The target is excinuclease ABC subunit B from Loktanella, or possibly one domain of it.

Its sequence is: MRVLAAILLTCAAQPAAAWTFTPDPICKMIQPTETGSITVTYDPATGEYAMMLTRVTDNWVPSDRLTMAFLGARPFQISTDRHVLSDNDTRLTVTDTGFGNVLDGLQFNDVAQVRSGDQTMTIHLAGAAAAVAAFRNCPAPQLS

The binder is an antibody Fv, and it starts as: VH: QVQLQESGPGLVKPSETLSLTCTVSGYSITSGGSWNWIRQPFGKGLEWMGYIYSNGRTNFNPSLKNRVTISRDTSKNQFSLKLSSVTAADTAVYYCARMRDDVAIDYWGQGTTVTVSS VL: DIQMTQSPSSLSASVGDRVTITCRASQDINYALNWYQQKPGKAPKLLIYYTIMLQSGVPSRFSGSGSGTDYTFTISSLQPEDIATYFCQQSYDTPYTFGGGTKLEIK

The predicted pose of the binder on its target:
Amino acid sequence: MRVLAAILLTCAAQPAAAWTFTPDPICKMIQPTETGSITVTYDPATGEYAMMLTRVTDNWVPSDRLTMAFLGARPFQISTDRHVLSDNDTRLTVTDTGFGNVLDGLQFNDVAQVRSGDQTMTIHLAGAAAAVAAFRNCPAPQLS
Amino acid sequence: QVQLQESGPGLVKPSETLSLTCTVSGYSITSGGSWNWIRQPFGKGLEWMGYIYSNGRTNFNPSLKNRVTISRDTSKNQFSLKLSSVTAADTAVYYCARMRDDVAIDYWGQGTTVTVSS
Amino acid sequence: DIQMTQSPSSLSASVGDRVTITCRASQDINYALNWYQQKPGKAPKLLIYYTIMLQSGVPSRFSGSGSGTDYTFTISSLQPEDIATYFCQQSYDTPYTFGGGTKLEIK
Repeated sequence: MRVLAAILLTCAAQPAAAWTFTPDPICKMIQPTETGSITVTYDPATGEYAMMLTRVTDNWVPSDRLTMAFLGARPFQISTDRHVLSDNDTRLTVTDTGFGNVLDGLQFNDVAQVRSGDQTMTIHLAGAAAAVAAFRNCPAPQLS
Repeated sequence: QVQLQESGPGLVKPSETLSLTCTVSGYSITSGGSWNWIRQPFGKGLEWMGYIYSNGRTNFNPSLKNRVTISRDTSKNQFSLKLSSVTAADTAVYYCARMRDDVAIDYWGQGTTVTVSS
Repeated sequence: DIQMTQSPSSLSASVGDRVTITCRASQDINYALNWYQQKPGKAPKLLIYYTIMLQSGVPSRFSGSGSGTDYTFTISSLQPEDIATYFCQQSYDTPYTFGGGTKLEIK
């Protein structure tokens, strides 16, 4: 009866409440939200960052501008018209070779408020600072 | 452009049920957001009464003591309010409204006045 | 329920004045605070959502700030068309609740 020990104890303890970071196969951090999720990745093979905002109960509607406002200790706002929809419009993606402002916003604030047209997504940033610190340190050649 | 319009009787007798319908145009009530009823007694503040969410889930203000029912007709793109056992205290302007992703009310109907009087 | 205490209840100011209205929540609402303008005989209109976000089409003289339980709405230079009653509203938890309103008049 091995089922018990390994399995579900470790998985159930953390995921619902916290930002998670995984270094493999690419650097990734993810947070569920009330309406979907945010995922941020860095692929060291391409040098590309991506931010993916996924809706679960509905889809994104196309829009001309994406805005992300950070509220907390270091408040600021960023926007872009380079966002793209995919996965039957459930996923909104922004890519770039530098995400310094996104990472600063996530690391040092309490909430991120995303807007695309008439739609919004609220991202709570409790626990994000530790995940961002690990993400910035990725890829760190660690012991194998 | 999203537009909301309230309809229903302007006069309701005490102890009866107030029934209002909101007709939505320019956006499907199943596509997102919550669909709310909010009232304002004359010269007073605003009171949130409840919503029906785009997936059909409902939530009501407990201060209304289970007198509120909110329902929808998706084929007509309408949602409706029923408030039972009304008294003079229920006299108000009634608004239907859309709340964007549980963040803010970005579209309001023009309001309809309902008077409870014998 | 989260009570919203808005002050002042009424205010008179001159065109060009800076106007400030405050709203206090009975508990931490984590920036989930909206501001509405209501002109006589009309429905409310959203001005500011989530503390600082300006609704599309709203002039930049309107702004918001705050955190925790204390929130502030500001008109940087009052215009004649700004005569209205202003309401705050928390969207942190149901039942959603509104402040009592501030009636703004121009001298």

The site lies mostly on the target's strands, which contribute Thr67, Ala69, Phe70, Leu71, Phe76, Gln77, Asp110, Val111, Gln113, Arg115, Gln119, Thr120 and Thr122, while loops add Gly72, Pro75 and Asp118. Numbering runs sequentially along each chain, and binder residues are marked VH or VL. All structures and binding outcomes here are computed estimates, and none has been measured. Each variant is built on the incumbent, the best design so far, and compared with it.

VL Tyr31, in CDR-L1, packs against the target's Leu71 and Asp110 and hydrogen-bonds to Asp110. Is the variant with glycine in its place predicted to bind worse than the starting design?

Yes, worse, and the starting design remains the incumbent. The model cannot place this variant on the target with confidence. Glycine has neither a ring to cover the leucine nor a hydroxyl to offer the aspartate, which probably explains the loss.

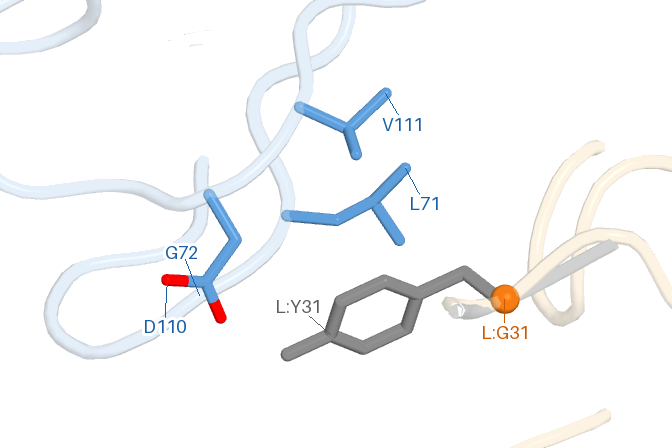
Glycine in place of VL Tyr31 is laid onto the earlier pose near target Leu71, Gly72, Asp110 and Val111, with the old side chain gray, the new residue orange and the target blue. The close-ups each come from a single predicted structure, whose polar contacts are dashed; a bond that most other predictions lack is treated as absent in the text.

VH Arg100, in CDR-H3, lies against the target's Asp118, Gln119 and Thr120. True or false: phenylalanine in its place strengthens predicted binding?

True, by a large margin, and this variant becomes the incumbent. VH Phe100 packs on target Arg115, Asp118 and Thr120, and the pose shifts. Salt bridges form from VH Arg98 to target Asp118 and from VH Asp106 to target Arg115, while VH Val103 meets target Thr120. VH Asp101 gives up its salt bridge to target Arg55 but escapes the like charge of target Asp58, and VL Tyr50 leaves target Val111. A neutral ring plausibly suits the neighborhood of Arg115 better than another positive charge, though the gain may owe as much to the new pose.

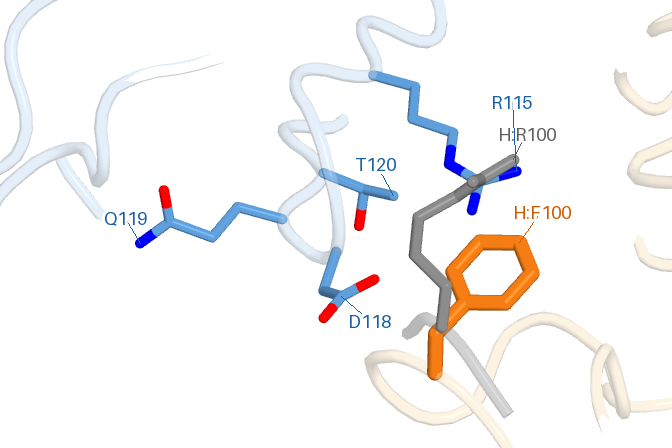
Phenylalanine in place of VH Arg100 is shown with target Arg115, Asp118, Gln119 and Thr120.

Is predicted binding lower or higher with tyrosine in place of VH Asp102, asparagine in place of VL Tyr31 and leucine in place of VL Met53? In the incumbent, VH Asp102 has a backbone hydrogen bond with target Arg2, VL Tyr31 touches target Leu71, Asp110 and Val111, and VL Met53 rests on target Thr67, Ala69 and Gln113.

Much lower, so the incumbent stays. No reliable pose emerges. Losing the VL Tyr31 ring is a reasonable suspect, given the glycine result, but these changes cannot be judged separately.

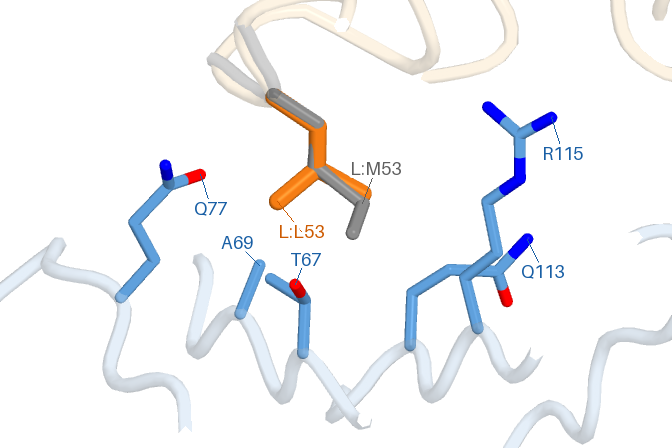
Leucine in place of VL Met53 is laid onto the earlier pose near target Thr67, Ala69, Gln77, Gln113 and Arg115.

VH Arg98, in CDR-H3, forms a salt bridge with the target's Asp118. Is the variant with lysine in its place predicted to bind worse than the incumbent?

No, it is better, and it takes over as incumbent. Lysine keeps the salt bridge, and VH Tyr27 in CDR-H1 now packs on the same aspartate. The smaller charged group may leave room for the tyrosine to approach.

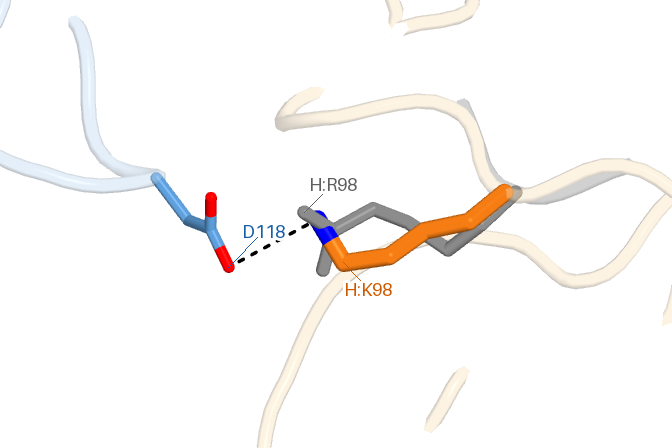
Lysine in place of VH Arg98 is shown with target Asp118.

VL Ser91, in CDR-L3, has no consistent contact with the target. True or false: threonine in its place strengthens predicted binding?

False; it is essentially unchanged, and the incumbent is kept. Threonine also stays clear of the target, so its extra methyl group seems to matter little. A backbone hydrogen bond appears between VL Leu54 and target Gln77, without evident benefit.

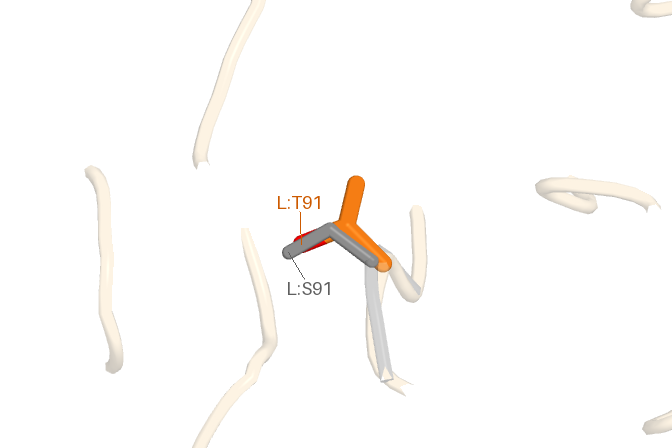
Threonine in place of VL Ser91 is shown, with no target residue near enough to draw.

VH Asp106, in CDR-H3, forms a salt bridge with the target's Arg115 while sitting near the like-charged Asp118. Is predicted binding lower or higher with phenylalanine in its place?

Far lower, and the change is dropped. The ring packs on target Arg115, but the pose shifts, and both VH Tyr27 and VH Lys98 lose their hold on target Asp118. Contacts from the starting design return: VH Tyr107 hydrogen-bonds to Asp118, and VH Asp101 is back beside target Arg55 and Asp58. The salt bridge from VH Asp106 apparently helps anchor the newer pose, and is worth more than relief from the nearby repulsion.

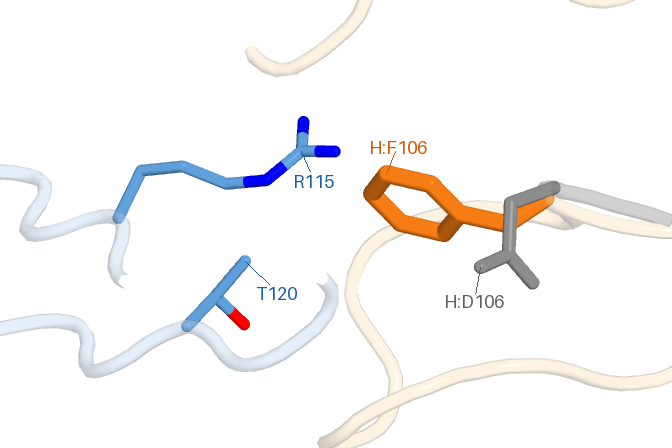
Phenylalanine in place of VH Asp106 is shown with target Arg115 and Thr120, the old binder laid onto the new pose.

VL Ile52, in CDR-L2, sits on a hydrophobic patch formed by the target's Ala69, Leu71 and Phe76. Is the variant with proline in its place predicted to bind worse than the incumbent?

Yes, much worse, and isoleucine stays. The variant finds no dependable position on the target. Proline reaches less far and constrains the backbone, so it may both uncover the patch and distort a loop that carries several contacts.

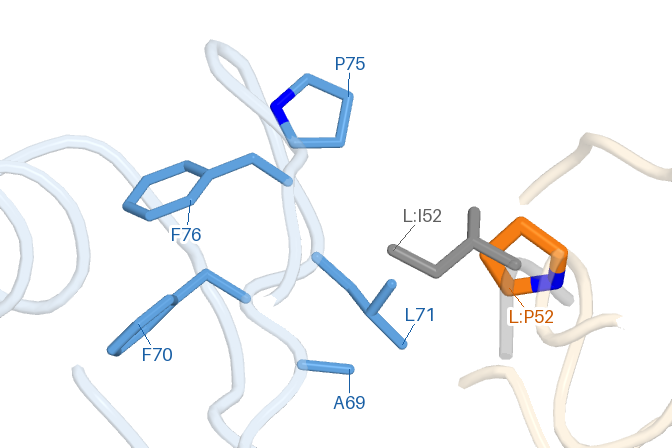
Proline in place of VL Ile52 is shown with target Ala69, Phe70, Leu71, Pro75 and Phe76.

True or false: glutamate in place of VH Val103, with phenylalanine in place of both VL Tyr50 and VL Ile52, strengthens predicted binding? VH Val103 packs on target Thr120, VL Tyr50 on target Leu71 and Gln113, and VL Ile52 on the hydrophobic patch.

False; it gets far weaker, and the incumbent holds. The pose is too uncertain to read contacts from. A charge at a packing position, a missing hydroxyl or an oversized ring on the patch could each be responsible.

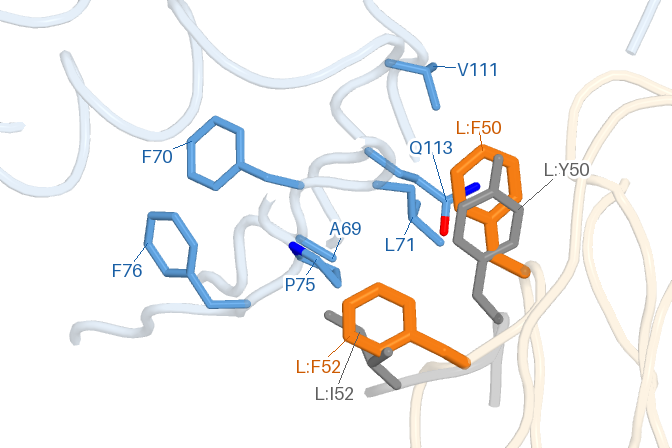
Phenylalanines in place of VL Tyr50 and VL Ile52 are shown with target Ala69, Phe70, Leu71, Pro75, Phe76, Val111 and Gln113.

Is predicted binding lower or higher with tryptophan in place of VL Tyr49 and leucine in place of both VL Tyr50 and VL Asp93? VL Tyr49, a framework residue, packs on and hydrogen-bonds to target Arg115. VL Tyr50 covers target Leu71 and Gln113, and VL Asp93 has no lasting contact.

Lower by a wide margin, leaving the incumbent in place. No convincing complex is modelled. Replacing the neighboring tyrosines probably disrupts their fit across the strands, although no single change can be blamed.

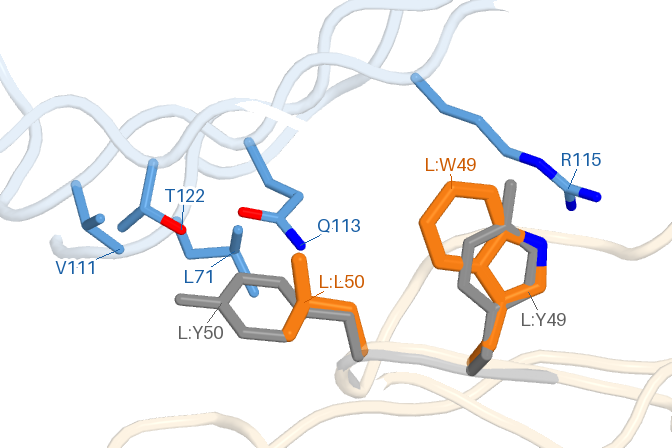
Tryptophan in place of VL Tyr49 and leucine in place of VL Tyr50 are laid onto the earlier pose near target Leu71, Val111, Gln113, Arg115 and Thr122.

Is the variant with tyrosine in place of VH Phe100, serine in place of VL Asn30 and asparagine in place of VL Leu54 predicted to bind worse than the incumbent? VH Phe100 packs on target Arg115, Asp118 and Thr120, whereas VL Asn30 only grazes target His124 and VL Leu54 only brushes target Gln77.

Yes, far worse, and it is set aside. VH Tyr100 still packs on Arg115 and Asp118 and adds a hydrogen bond to Arg115, but leaves Thr120. VL Ser30 makes no stable contact, and VL Asn54 remains marginal. VL Ile52 gains a backbone hydrogen bond with target Gln77, while VL Met53 loses target Gln113. The new hydrogen bonds may not repay the lost packing, but the cause is not isolated.

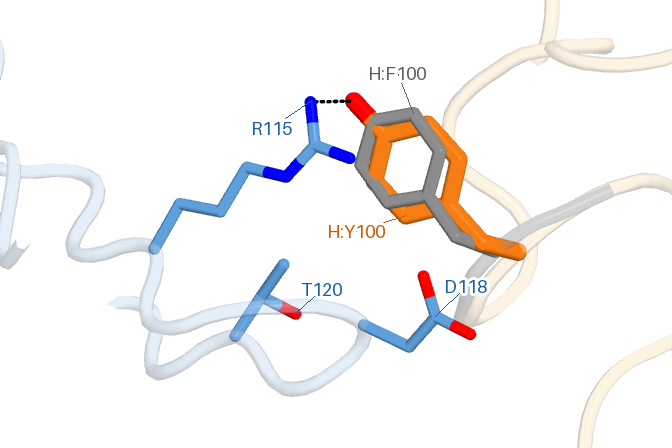
Tyrosine in place of VH Phe100 is shown with target Arg115, Asp118 and Thr120.

True or false: glutamine in place of VH Tyr27, leucine in place of VL Tyr31 and tryptophan in place of VL Tyr50 together strengthen predicted binding? These tyrosines all pack on the target: VH Tyr27 on Asp118, with a hydrogen bond, VL Tyr31 on Leu71 and Val111, with a hydrogen bond to Asp110, and VL Tyr50 on Leu71 and Gln113.

False; it weakens sharply, and the incumbent is retained. The model settles on no trustworthy pose. Stripping the rings that partner the target's aspartates while enlarging another ring may disturb several parts of the interface at once.

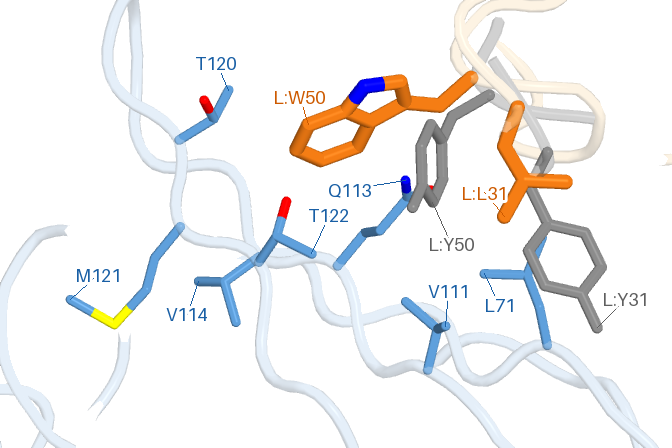
Leucine in place of VL Tyr31 and tryptophan in place of VL Tyr50 are shown with target Leu71, Val111, Gln113, Val114, Thr120, Met121 and Thr122.

Is predicted binding lower or higher with aspartate in place of both VL Tyr31 and VL Gln55, and valine in place of VL Ile52? VL Tyr31 bonds to target Asp110 and covers Leu71 and Val111, VL Gln55 hydrogen-bonds to target Arg115, and VL Ile52 fills the hydrophobic patch.

Much lower, and none of the changes is kept. The variant cannot be positioned reliably. VL Asp31 would put a negative charge near target Asp110, and valine would cover less of the patch; either could contribute.

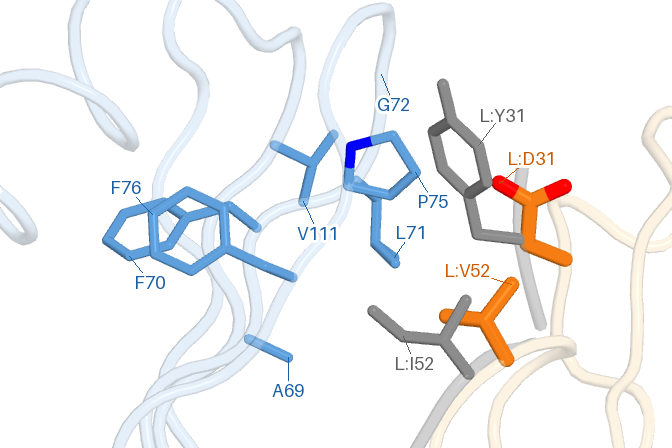
Aspartate in place of VL Tyr31 and valine in place of VL Ile52 are shown with target Ala69, Phe70, Leu71, Gly72, Pro75, Phe76 and Val111.

Is the variant with arginine in place of VH Tyr53, serine in place of VL Asn30 and threonine in place of VL Ser91 predicted to bind worse than the incumbent? Of these, only VL Asn30 reaches the target, skimming His124; VH Tyr53, in CDR-H2, and VL Ser91 make no regular contact.

No, it is better, and it becomes the incumbent with all three changes. None of the new residues touches the target consistently, so the contacts do not explain the gain. The threonine made little difference alone, and the other changes have not been tried singly.

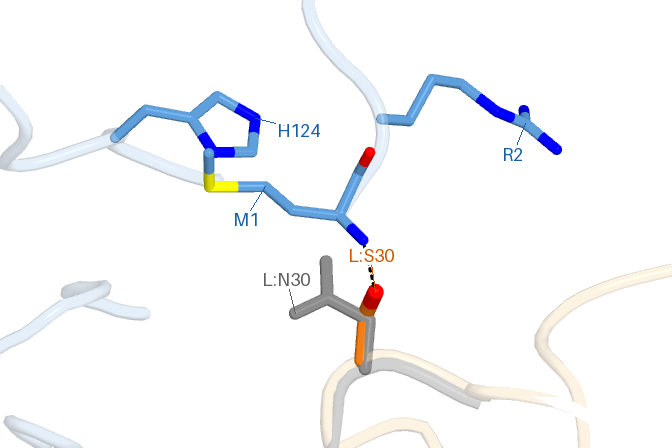
Serine in place of VL Asn30 is shown with target Met1, Arg2 and His124.

VL Ile52 still packs on the target's Ala69, Leu71 and Phe76. True or false: leucine in its place strengthens predicted binding?

False; it is about the same, and the incumbent keeps isoleucine. Leucine holds on to target Leu71 and trades Ala69 and Phe76 for Pro75. Unlike proline, an aliphatic side chain of the same size seems able to find comparable packing here.

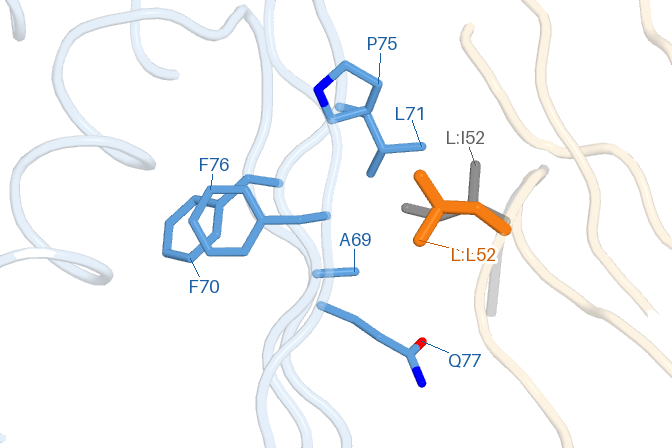
Leucine in place of VL Ile52 is shown with target Ala69, Phe70, Leu71, Pro75, Phe76 and Gln77.

Which design comes out best overall?

It is the one carrying VH Arg53, VH Lys98, VH Phe100, VL Ser30 and VL Thr91. It is predicted to bind far better than the starting design, and its interface is modelled with confidence.

Its sequences are: VH: QVQLQESGPGLVKPSETLSLTCTVSGYSITSGGSWNWIRQPFGKGLEWMGYIRSNGRTNFNPSLKNRVTISRDTSKNQFSLKLSSVTAADTAVYYCAKMFDDVAIDYWGQGTTVTVSS VL: DIQMTQSPSSLSASVGDRVTITCRASQDISYALNWYQQKPGKAPKLLIYYTIMLQSGVPSRFSGSGSGTDYTFTISSLQPEDIATYFCQQTYDTPYTFGGGTKLEIK

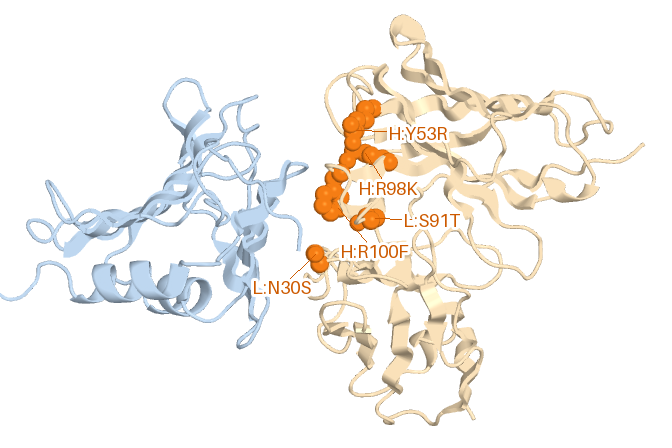
The final complex is shown with the target pale blue, the binder pale orange and the side chains that differ from the start as orange spheres.

What does this target want from a binder?

Around the target's Arg115, Asp118 and Thr120, the predictions favor a neutral ring supported by complementary charges. Phenylalanine at VH 100 packs on these residues, aspartate at VH 106 pairs with Arg115, and lysine at VH 98 pairs with Asp118, where it does better than arginine. In the best model, VH Tyr27 also holds Asp118, VH Asp101 and VH Val103 engage Thr120, and VL Tyr49 and VL Gln55 hydrogen-bond to Arg115.

Around the target's Leu71, the predictions favor aromatic and aliphatic cover: tyrosine at VL 31, which also bonds to Asp110, and isoleucine or leucine at VL 52. VL Tyr50 and VL Met53 extend that cover to target Gln113, though they were changed only in combinations.

The predictions argue against a positive arginine at VH 100, trading the charge at VH 106 for a ring, shrinking VL Tyr31 to glycine, or putting proline at VL 52. They also discourage replacing several contact residues at once, which fares poorly in every such variant here.